Target, the gliding motility lipoprotein GldH from Bacteroidota: MRVAYSFILISFLLVSCEEEIGKLDLTQKKSGEISFDLEKHREVKIWTNIDVEYKEKPLFVFDFEFYKGKEFLLKGGTDPLVTTNNKDESVTTKDGITHWKFYGKLDGNFIPKTDGNYTFKVAFIKNNLPDLKINKAEVVFVK

Starting binder, a nanobody numbered sequentially along its chain: QVQLQESGGGLVQPGGSLRLSCAASGTDSSLYAMGWYRQAPGKERELVASIFGRGRTSYAESVEGRFTISRDNVKNTLYLQMNSLKPEDTAMYYCRDYDHDSWGQGTQVTVSS

In silico complex, binder last:
């Protein structure tokens, strides 16, 4: 005699519609690049992680180049200090030094027109300021 | 390729105004991301204002409220309106097209009493 049955307790996980697919750490670098296999018509959103300390607010530019394989697709720039949907944001000021950190969505997106391998090159451009400290400057790719 | 030509610099008294122009030529392109830089004697070239594809603008704090970057897409011309000029604004001013990695040759702005 044996009644063998298995009850698998299936926990329904709430599946997020957004998935981080990669990140570039530009904290100590002037540029970087990253590649992904992407699907036709599946949007890629671009976020940034910023953690900075300053007396005078810096002026930043992330300058993007987009490729499929070796084919240049487009180039465009954005200000990583101007974002939407900011998360984990804090701004404090002590002794004239502002400490600002956040995770926010960059202006713009990318929608592949065909399946394939895509390369994103990013240059980090900034003015030079005394007392500017960049603790984190990252580009985060989300689909 | 894009060729950039600045103009509009000059000598002005403190508190005065100048309007810089940067004419773009050489290709059939809409300019998306551009900036103005300046270089004072003995200093490195520094970014002072940027304009992006959707018309969003960003400024260095030292010029915010006094300088305005703008673009005429019909004329393919970038502008920098500089008001309330100070001696520390004295510099050679350059425009840059980020999308083509192109620079102009510069125009001198001198603010002195």
């Amino acid at each position: 005699m044996r009644v063998a049955y298995s009850f698998i307790l299936i926990s329904f996980l709430l599946v997020s519609c957004e998935e981080e697919i990669g990140k570039l750490d530009l904290t100590q670098k002037k540029s970087g690049e990253i590649s992904f296999d992407l699907e036709k018509h599946r949007e890629v959103k671009i976020w940034t992680n910023i953690d900075v300390e300053y007396k005078e607010k810096p002026l930043f530019v992330f300058d993007f180049e987009f490729y499929k394989g070796k084919e240049f697709l487009l180039k465009g720039g954005t200000d990583p200090l101007v974002t939407t949907n900011n998360k984990d944001e804090s701004v404090t000021t002590k002794d004239g030094i502002t400490h600002w950190k956040f995770y926010g969505k960059l202006d713009g997106n990318f929608i592949p027109k065909t399946d394939g391998n895509y390369t994103f090159k990013v240059a980090f451009i900034k003015n030079n300021l005394p007392d500017l400290k960049i603790n984190k400057a990252e580009v985060v790719f989300v689909k | 390729q894009v060729q950039l030509q600045e103009s509009g610099g000059g000598l002005v008294q403190p508190g005065g105004s100048l309007r810089l122009s940067c004419a773009a030529s050489g290709t059939d392109s809409s300019l998306y991301a551009m900036g103005w830089y300046r270089q004072a004697p003995g200093k490195e070239r520094e970014l002072v204002a940027s304009i992006f594809g959707r018309g969003r603008t960003s400024y260095a704090e030292s010029v915010e409220g006094r300088f305005t970057i703008s673009r005429d897409n019909v004329k393919n011309t970038l502008y920098l309106q500089m008001n309330s000029l100070k001696p520390e604004d004295t510099a050679m001013y350059y425009c840059r097209d980020y999308d083509h990695d192109s620079w102009g040759q510069g125009t001198q702005v001198t603010v002195s009493s």

The site on GldH includes strand residues E56, F60, V61, D63, K75 to T78, A123 and I125, and loop residues K57, L59, D79, V82, D107, N127 and N128. All structures and binding effects here are computed predictions, and none has been measured.

Each round edits the binder and compares the result with the template, the best design so far. The first template is the starting nanobody, which has no reliably modelled position on GldH.

Round 1. What happens to binding when the binder carries F52S in CDR2?

Prediction: Binding probably deteriorates. A large aromatic ring gives way to a small polar side chain, but neither design docks convincingly, so contacts cannot explain the result. The template stays.

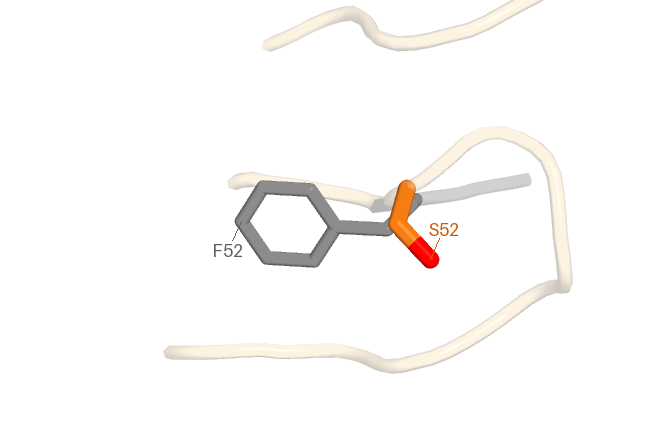
F52S, with the old binder laid onto the new pose, the old side chain gray and the new orange; target residues, blue in these close-ups, are too distant to draw here. Only one of the repeated predictions is pictured each time, with dashes for its possible hydrogen bonds; only those that persist from model to model count as bonds in the text.

Round 2. Does binding get worse or better with A33Y in CDR1 plus F52H and S58W in CDR2?

Prediction: Worse, most likely. Two small side chains become bulky aromatics, and the ring at 52 becomes more polar. The placement is still uncertain, and no single edit can be blamed. All three are dropped.

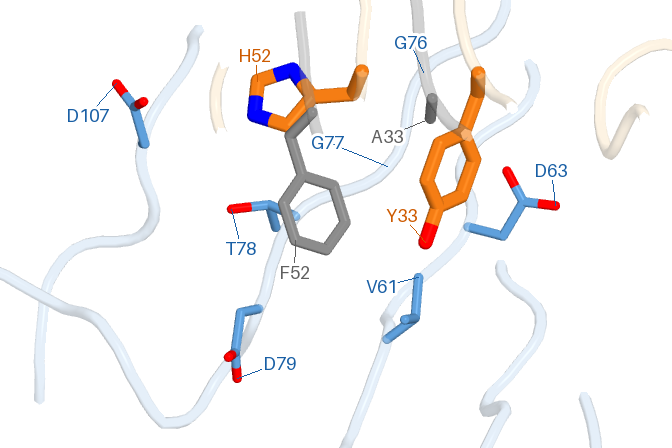
F52H and A33Y with target V61, D63, G76 to D79 and D107.

Round 3. What's the binding verdict on F52L and R56Y in CDR2 with D99R in CDR3?

Prediction: Unfavorable, with weaker binding expected. CDR2 loses a positive charge while CDR3 swaps a negative one for a positive. With no dependable complex to inspect, the cause remains open. The template is unchanged.

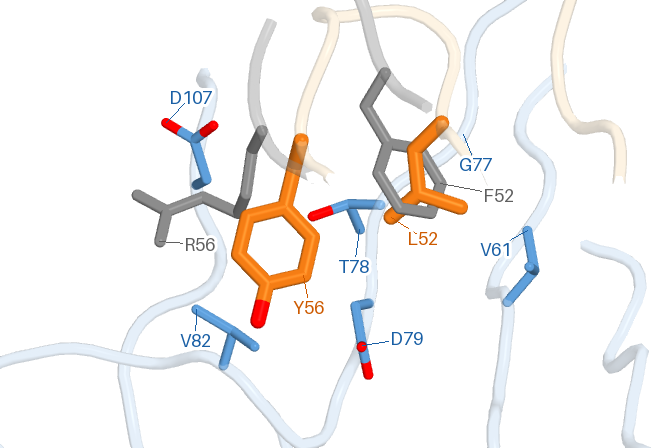
F52L and R56Y with target V61, G77 to D79, V82 and D107.

Round 4. How does binding respond to S50R in CDR2?

Prediction: It probably weakens. A long, charged arginine replaces a compact serine, but the model is too unsure of the docking to say what it meets. The binder keeps S50.

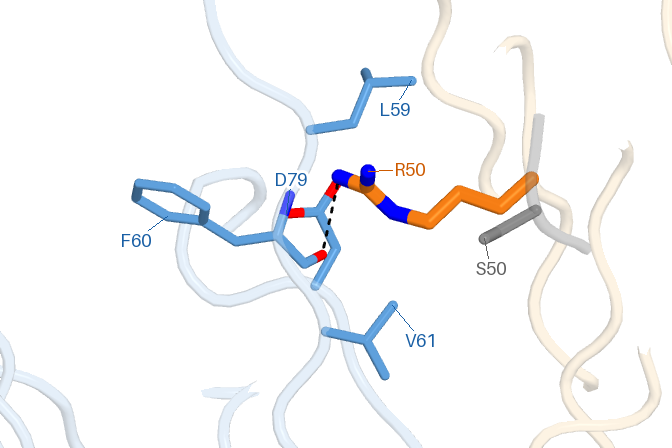
S50R with target L59, F60, V61 and D79.

Round 5. Is binding worse or better with F52H and R54K in CDR2 and D99Q in CDR3?

Prediction: Worse, most likely. Lysine preserves the charge at 54, while histidine adds polarity and glutamine removes an acid. The binder again finds no settled position, and the edits are discarded.

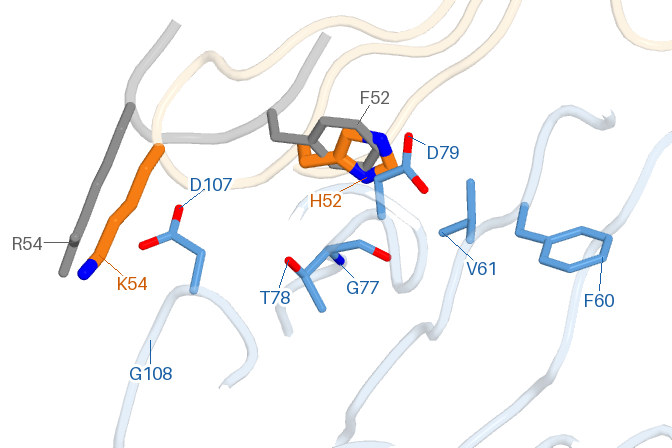
F52H and R54K with target F60, V61, G77 to D79, D107 and G108.

Round 6. What's the verdict on D99Q alone?

Prediction: Unfavorable, with binding expected to weaken. Neutralizing this CDR3 acid is not enough to give the starting nanobody a credible pose, and no trustworthy contacts explain the decline. The template stands.

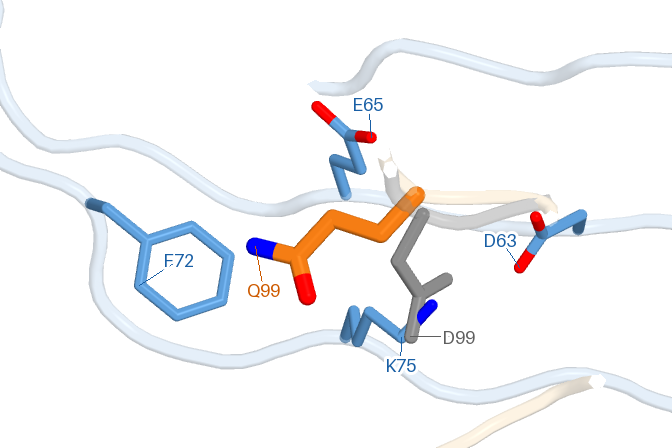
D99Q, with the old binder laid onto the new pose, beside target D63, E65, F72 and K75.

Round 7. What happens when the binder carries F52I in CDR2 with Y98F and D99F in CDR3?

Prediction: Binding probably deteriorates. CDR3 becomes more hydrophobic and position 52 loses its ring. The docking remains unresolved and the three effects cannot be separated, so the set is not kept.

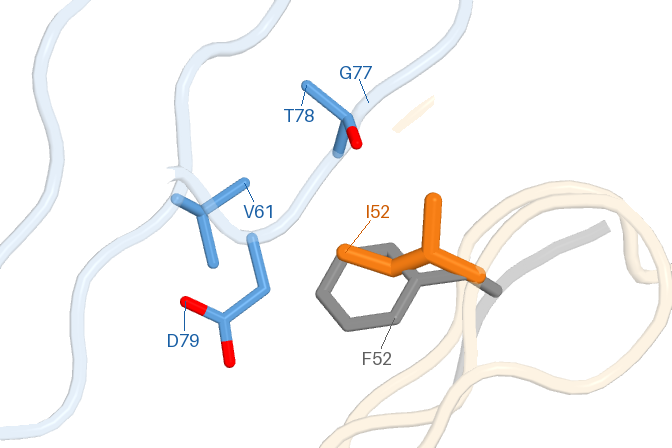
F52I with target V61 and G77 to D79.

Round 8. Does binding get worse or better with Y98F alone?

Prediction: Much better, most likely. The binder now has a well-defined modelled position, with F98 resting against target V61 and I125. The edit removes only a hydroxyl group, which may be costly to bury against these nonpolar strand residues. In round 7, its companion edits apparently masked the benefit. This design becomes the template.

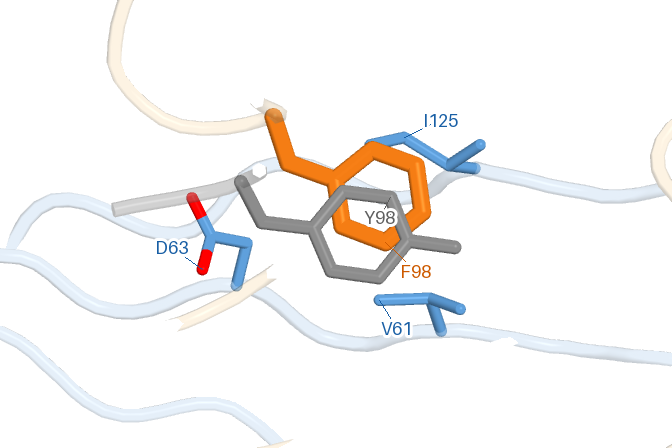
Y98F with target V61, D63 and I125.

Round 9. What's the binding verdict on S50W, F52Y and R54M, all in CDR2?

Prediction: Strongly unfavorable, with far weaker binding expected. In the template, S50 grazes target L59 and V61, F52 lies across target V61, G77 and T78, and R54 forms a salt bridge with target D107. After the edits, the pose is no longer reliable. Crowding at 50, an added hydroxyl at 52 or the lost charge at 54 could each contribute. None is carried forward.

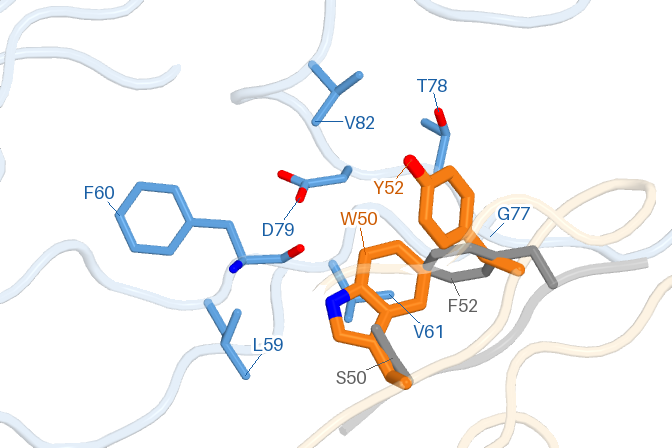
F52Y and S50W with target L59 to V61, G77 to D79 and V82.

Round 10. What does L31T in CDR1 do to binding?

Prediction: Binding probably declines. Threonine is smaller and more polar than leucine, but neither keeps consistent contact with GldH here, so the interface offers no explanation. The template retains L31.

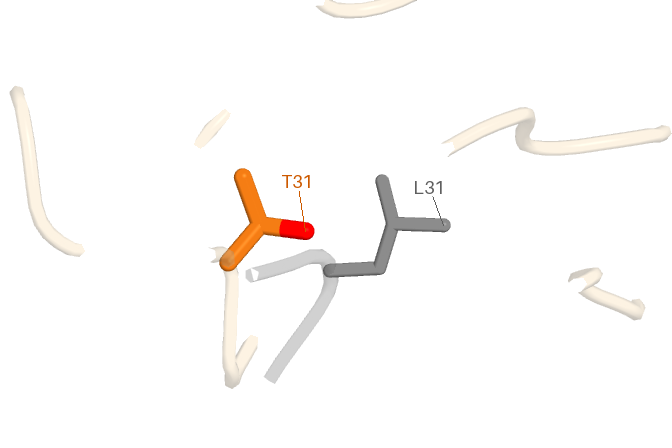
L31T, with no target residue near enough to draw.

Round 11. Is binding worse or better with Y32L in CDR1, Y59L in CDR2 and D99G in CDR3?

Prediction: Better, most likely. Like the tyrosines they replace, binder L32 leans on target K75 and binder L59 just brushes target L59. The clearest change is at 99, where aspartate lay against target K75 but also near the like charges of target D63 and E65. Glycine only skims target D63, K75 and I125.

Relief of repulsion is a plausible reason. However, D99G is not tested alone, and removing the charge did not help the starting design in round 6. All three edits enter the template together.

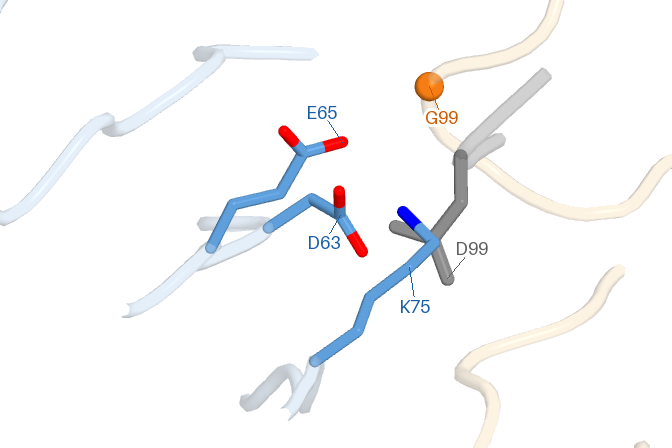
D99G with target D63, E65 and K75.

Round 12. What's the verdict on H100F in CDR3?

Prediction: Unfavorable, with weaker binding expected. Histidine makes only glancing contact with target K75, whereas phenylalanine presses against it. The added contact does not explain the decline, although a polar ring may suit this charged neighborhood better. H100 stays.

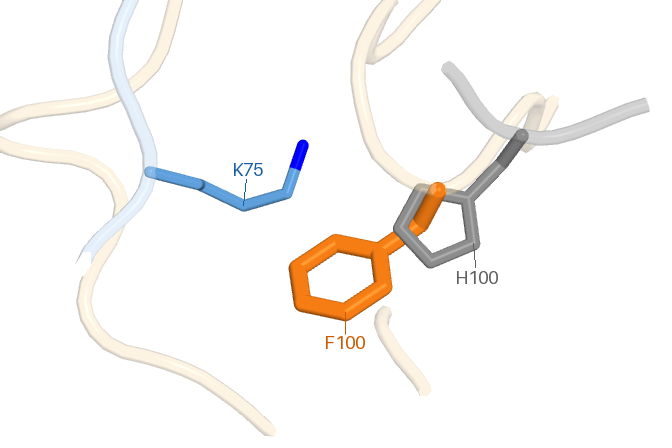
H100F with target K75.

Round 13. What happens to binding when the binder carries F52M?

Prediction: It probably deteriorates sharply. Phenylalanine covers target V61, G77, T78 and D79, and methionine no longer reaches D79. Nearby, binder R56 loses its packing and salt bridge with target D107 and meets target V82 instead.

Target G77 has no side chain, so it may leave a flat surface that suits a rigid, nonpolar ring better than a flexible chain. The template keeps F52.

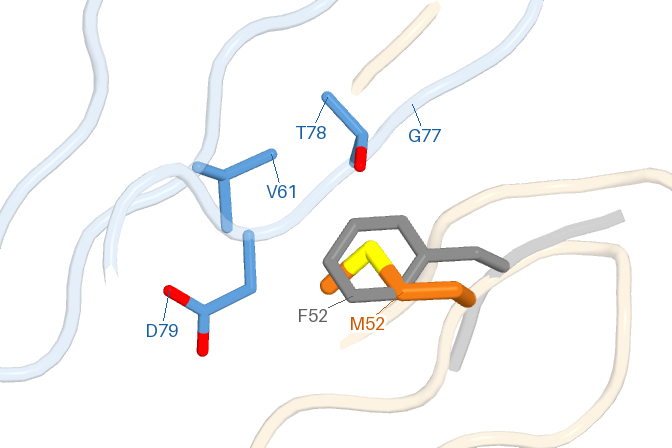
F52M with target V61 and G77 to D79.

Round 14. Does binding get worse or better with R54H in CDR2?

Prediction: Worse, most likely. Arginine's salt bridge to target D107 becomes a hydrogen bond from the shorter, mostly neutral histidine. Binder H100 gains contact with target K75, but this apparently does not make up for the lost charge pair. R54 is retained.

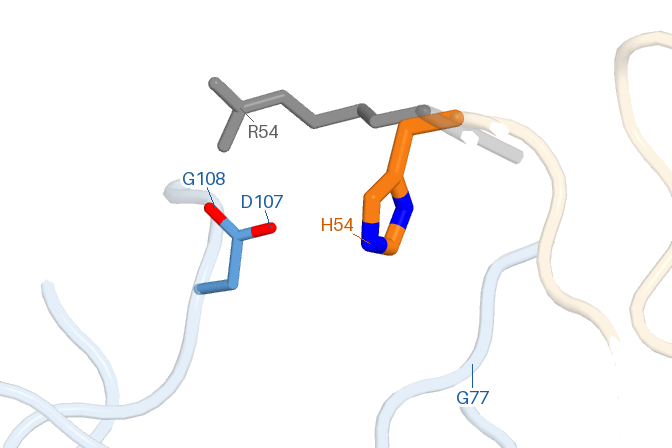
R54H with target G77, D107 and G108.

Round 15. What's the binding verdict on L31T in the current template?

Prediction: Favorable, with stronger binding expected. Both leucine and threonine lightly touch target K75 and G76. Elsewhere, binder R56 trades its packing against target D107 for target V82 while keeping the salt bridge.

These small shifts do not clearly explain the gain. The same edit fared worse in round 10, so its effect may depend on the edits adopted since, including the neighboring Y32L. T31 joins the template.

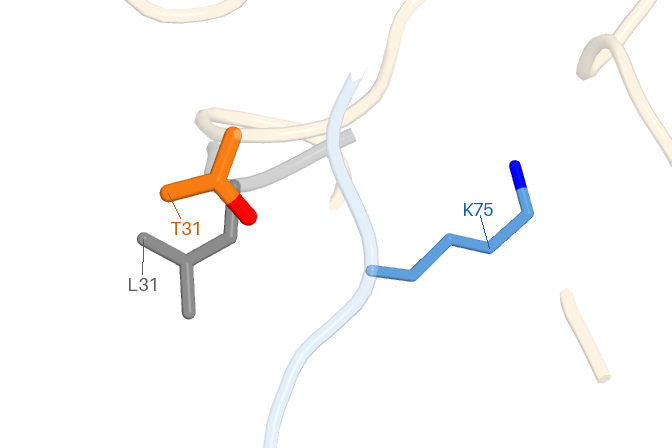
L31T with target K75.

Round 16. How does binding respond to D97F in CDR3?

Prediction: It probably stays level. Aspartate forms a salt bridge with target K75 but also sits near the negative charge of target D63, while phenylalanine makes no lasting contact. Losing an attraction and a repulsion together may roughly cancel. Binder A33 also loses its packing against target G77, as does binder R54 against target D107. The template keeps D97.

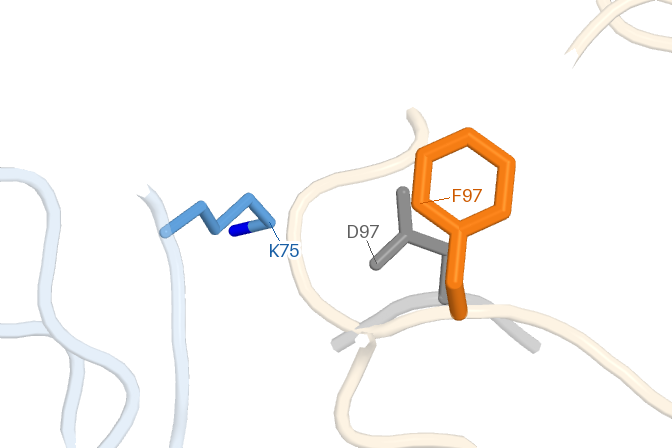
D97F with target K75.

Round 17. Is binding worse or better with F52Q in CDR2 plus G99K and H100R in CDR3?

Prediction: Far worse, most likely. In the template, F52 covers target V61 and G77 to D79, G99 grazes target D63, A123 and I125, and H100 rests on target K75. The variant cannot be placed with confidence. Losing the ring may matter, as may adding positive charges near target K75, but the causes cannot be separated. The edits are dropped.

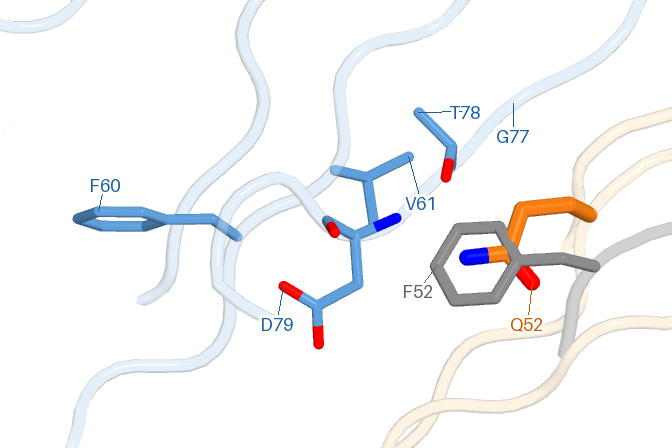
F52Q with target F60, V61 and G77 to D79.

Round 18. What's the verdict on F98M in CDR3?

Prediction: Indifferent, with no real change expected. Methionine preserves the contacts with target V61 and I125 and the backbone hydrogen bond to target K75, but loses touch with target D63. Binder T31 gains a hydrogen bond to the backbone of target K75, while binder E44 loses one to target N128. This position seems to need nonpolar bulk more than a ring. F98 stays.

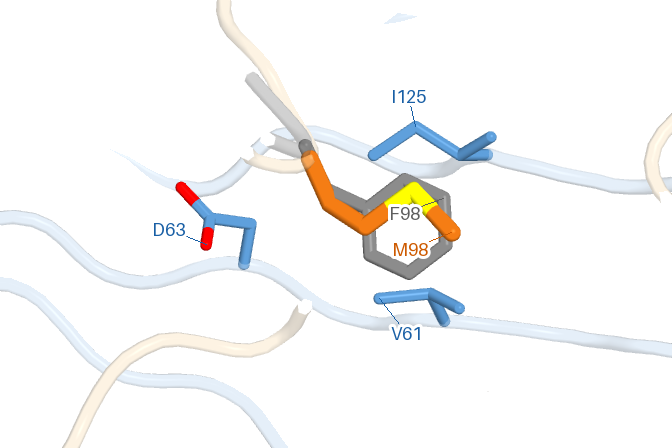
F98M with target V61, D63 and I125.

The best design is the template from round 15, carrying L31T, Y32L, Y59L, Y98F and D99G. It has a confidently modelled interface and is predicted to bind far better than the starting nanobody.

Final sequence: QVQLQESGGGLVQPGGSLRLSCAASGTDSSTLAMGWYRQAPGKERELVASIFGRGRTSLAESVEGRFTISRDNVKNTLYLQMNSLKPEDTAMYYCRDFGHDSWGQGTQVTVSS

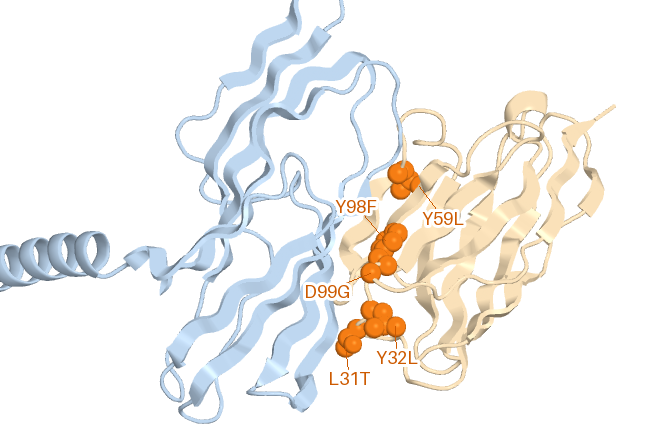
The whole final complex, with the target pale blue, the binder pale orange and side chains that differ from the start as orange spheres.

For GldH, the predictions favor nonpolar side chains on either side of target V61. Binder position 98, which also meets target I125, takes phenylalanine or methionine and does much less well with tyrosine. Position 52 favors phenylalanine over target G77, and every design that replaces it fares worse.

Around this core, the models favor arginines at binder 54 and 56 paired with target D107. Glycine at 99, leucines at 32 and 59, and threonine at 31 are favored in combination, while the salt bridge from binder D97 appears dispensable. Binder S58 adds a hydrogen bond to target D79, and framework residues E44, L47, A60 and E61 extend the interface to target N128, N127, L59 and E56, though these framework positions are untested.

The predictions argue against giving up the ring at 52 or the charge at 54, against phenylalanine at 100 and, more tentatively, against bulk at 50 or an acid at 99 beside target D63 and E65.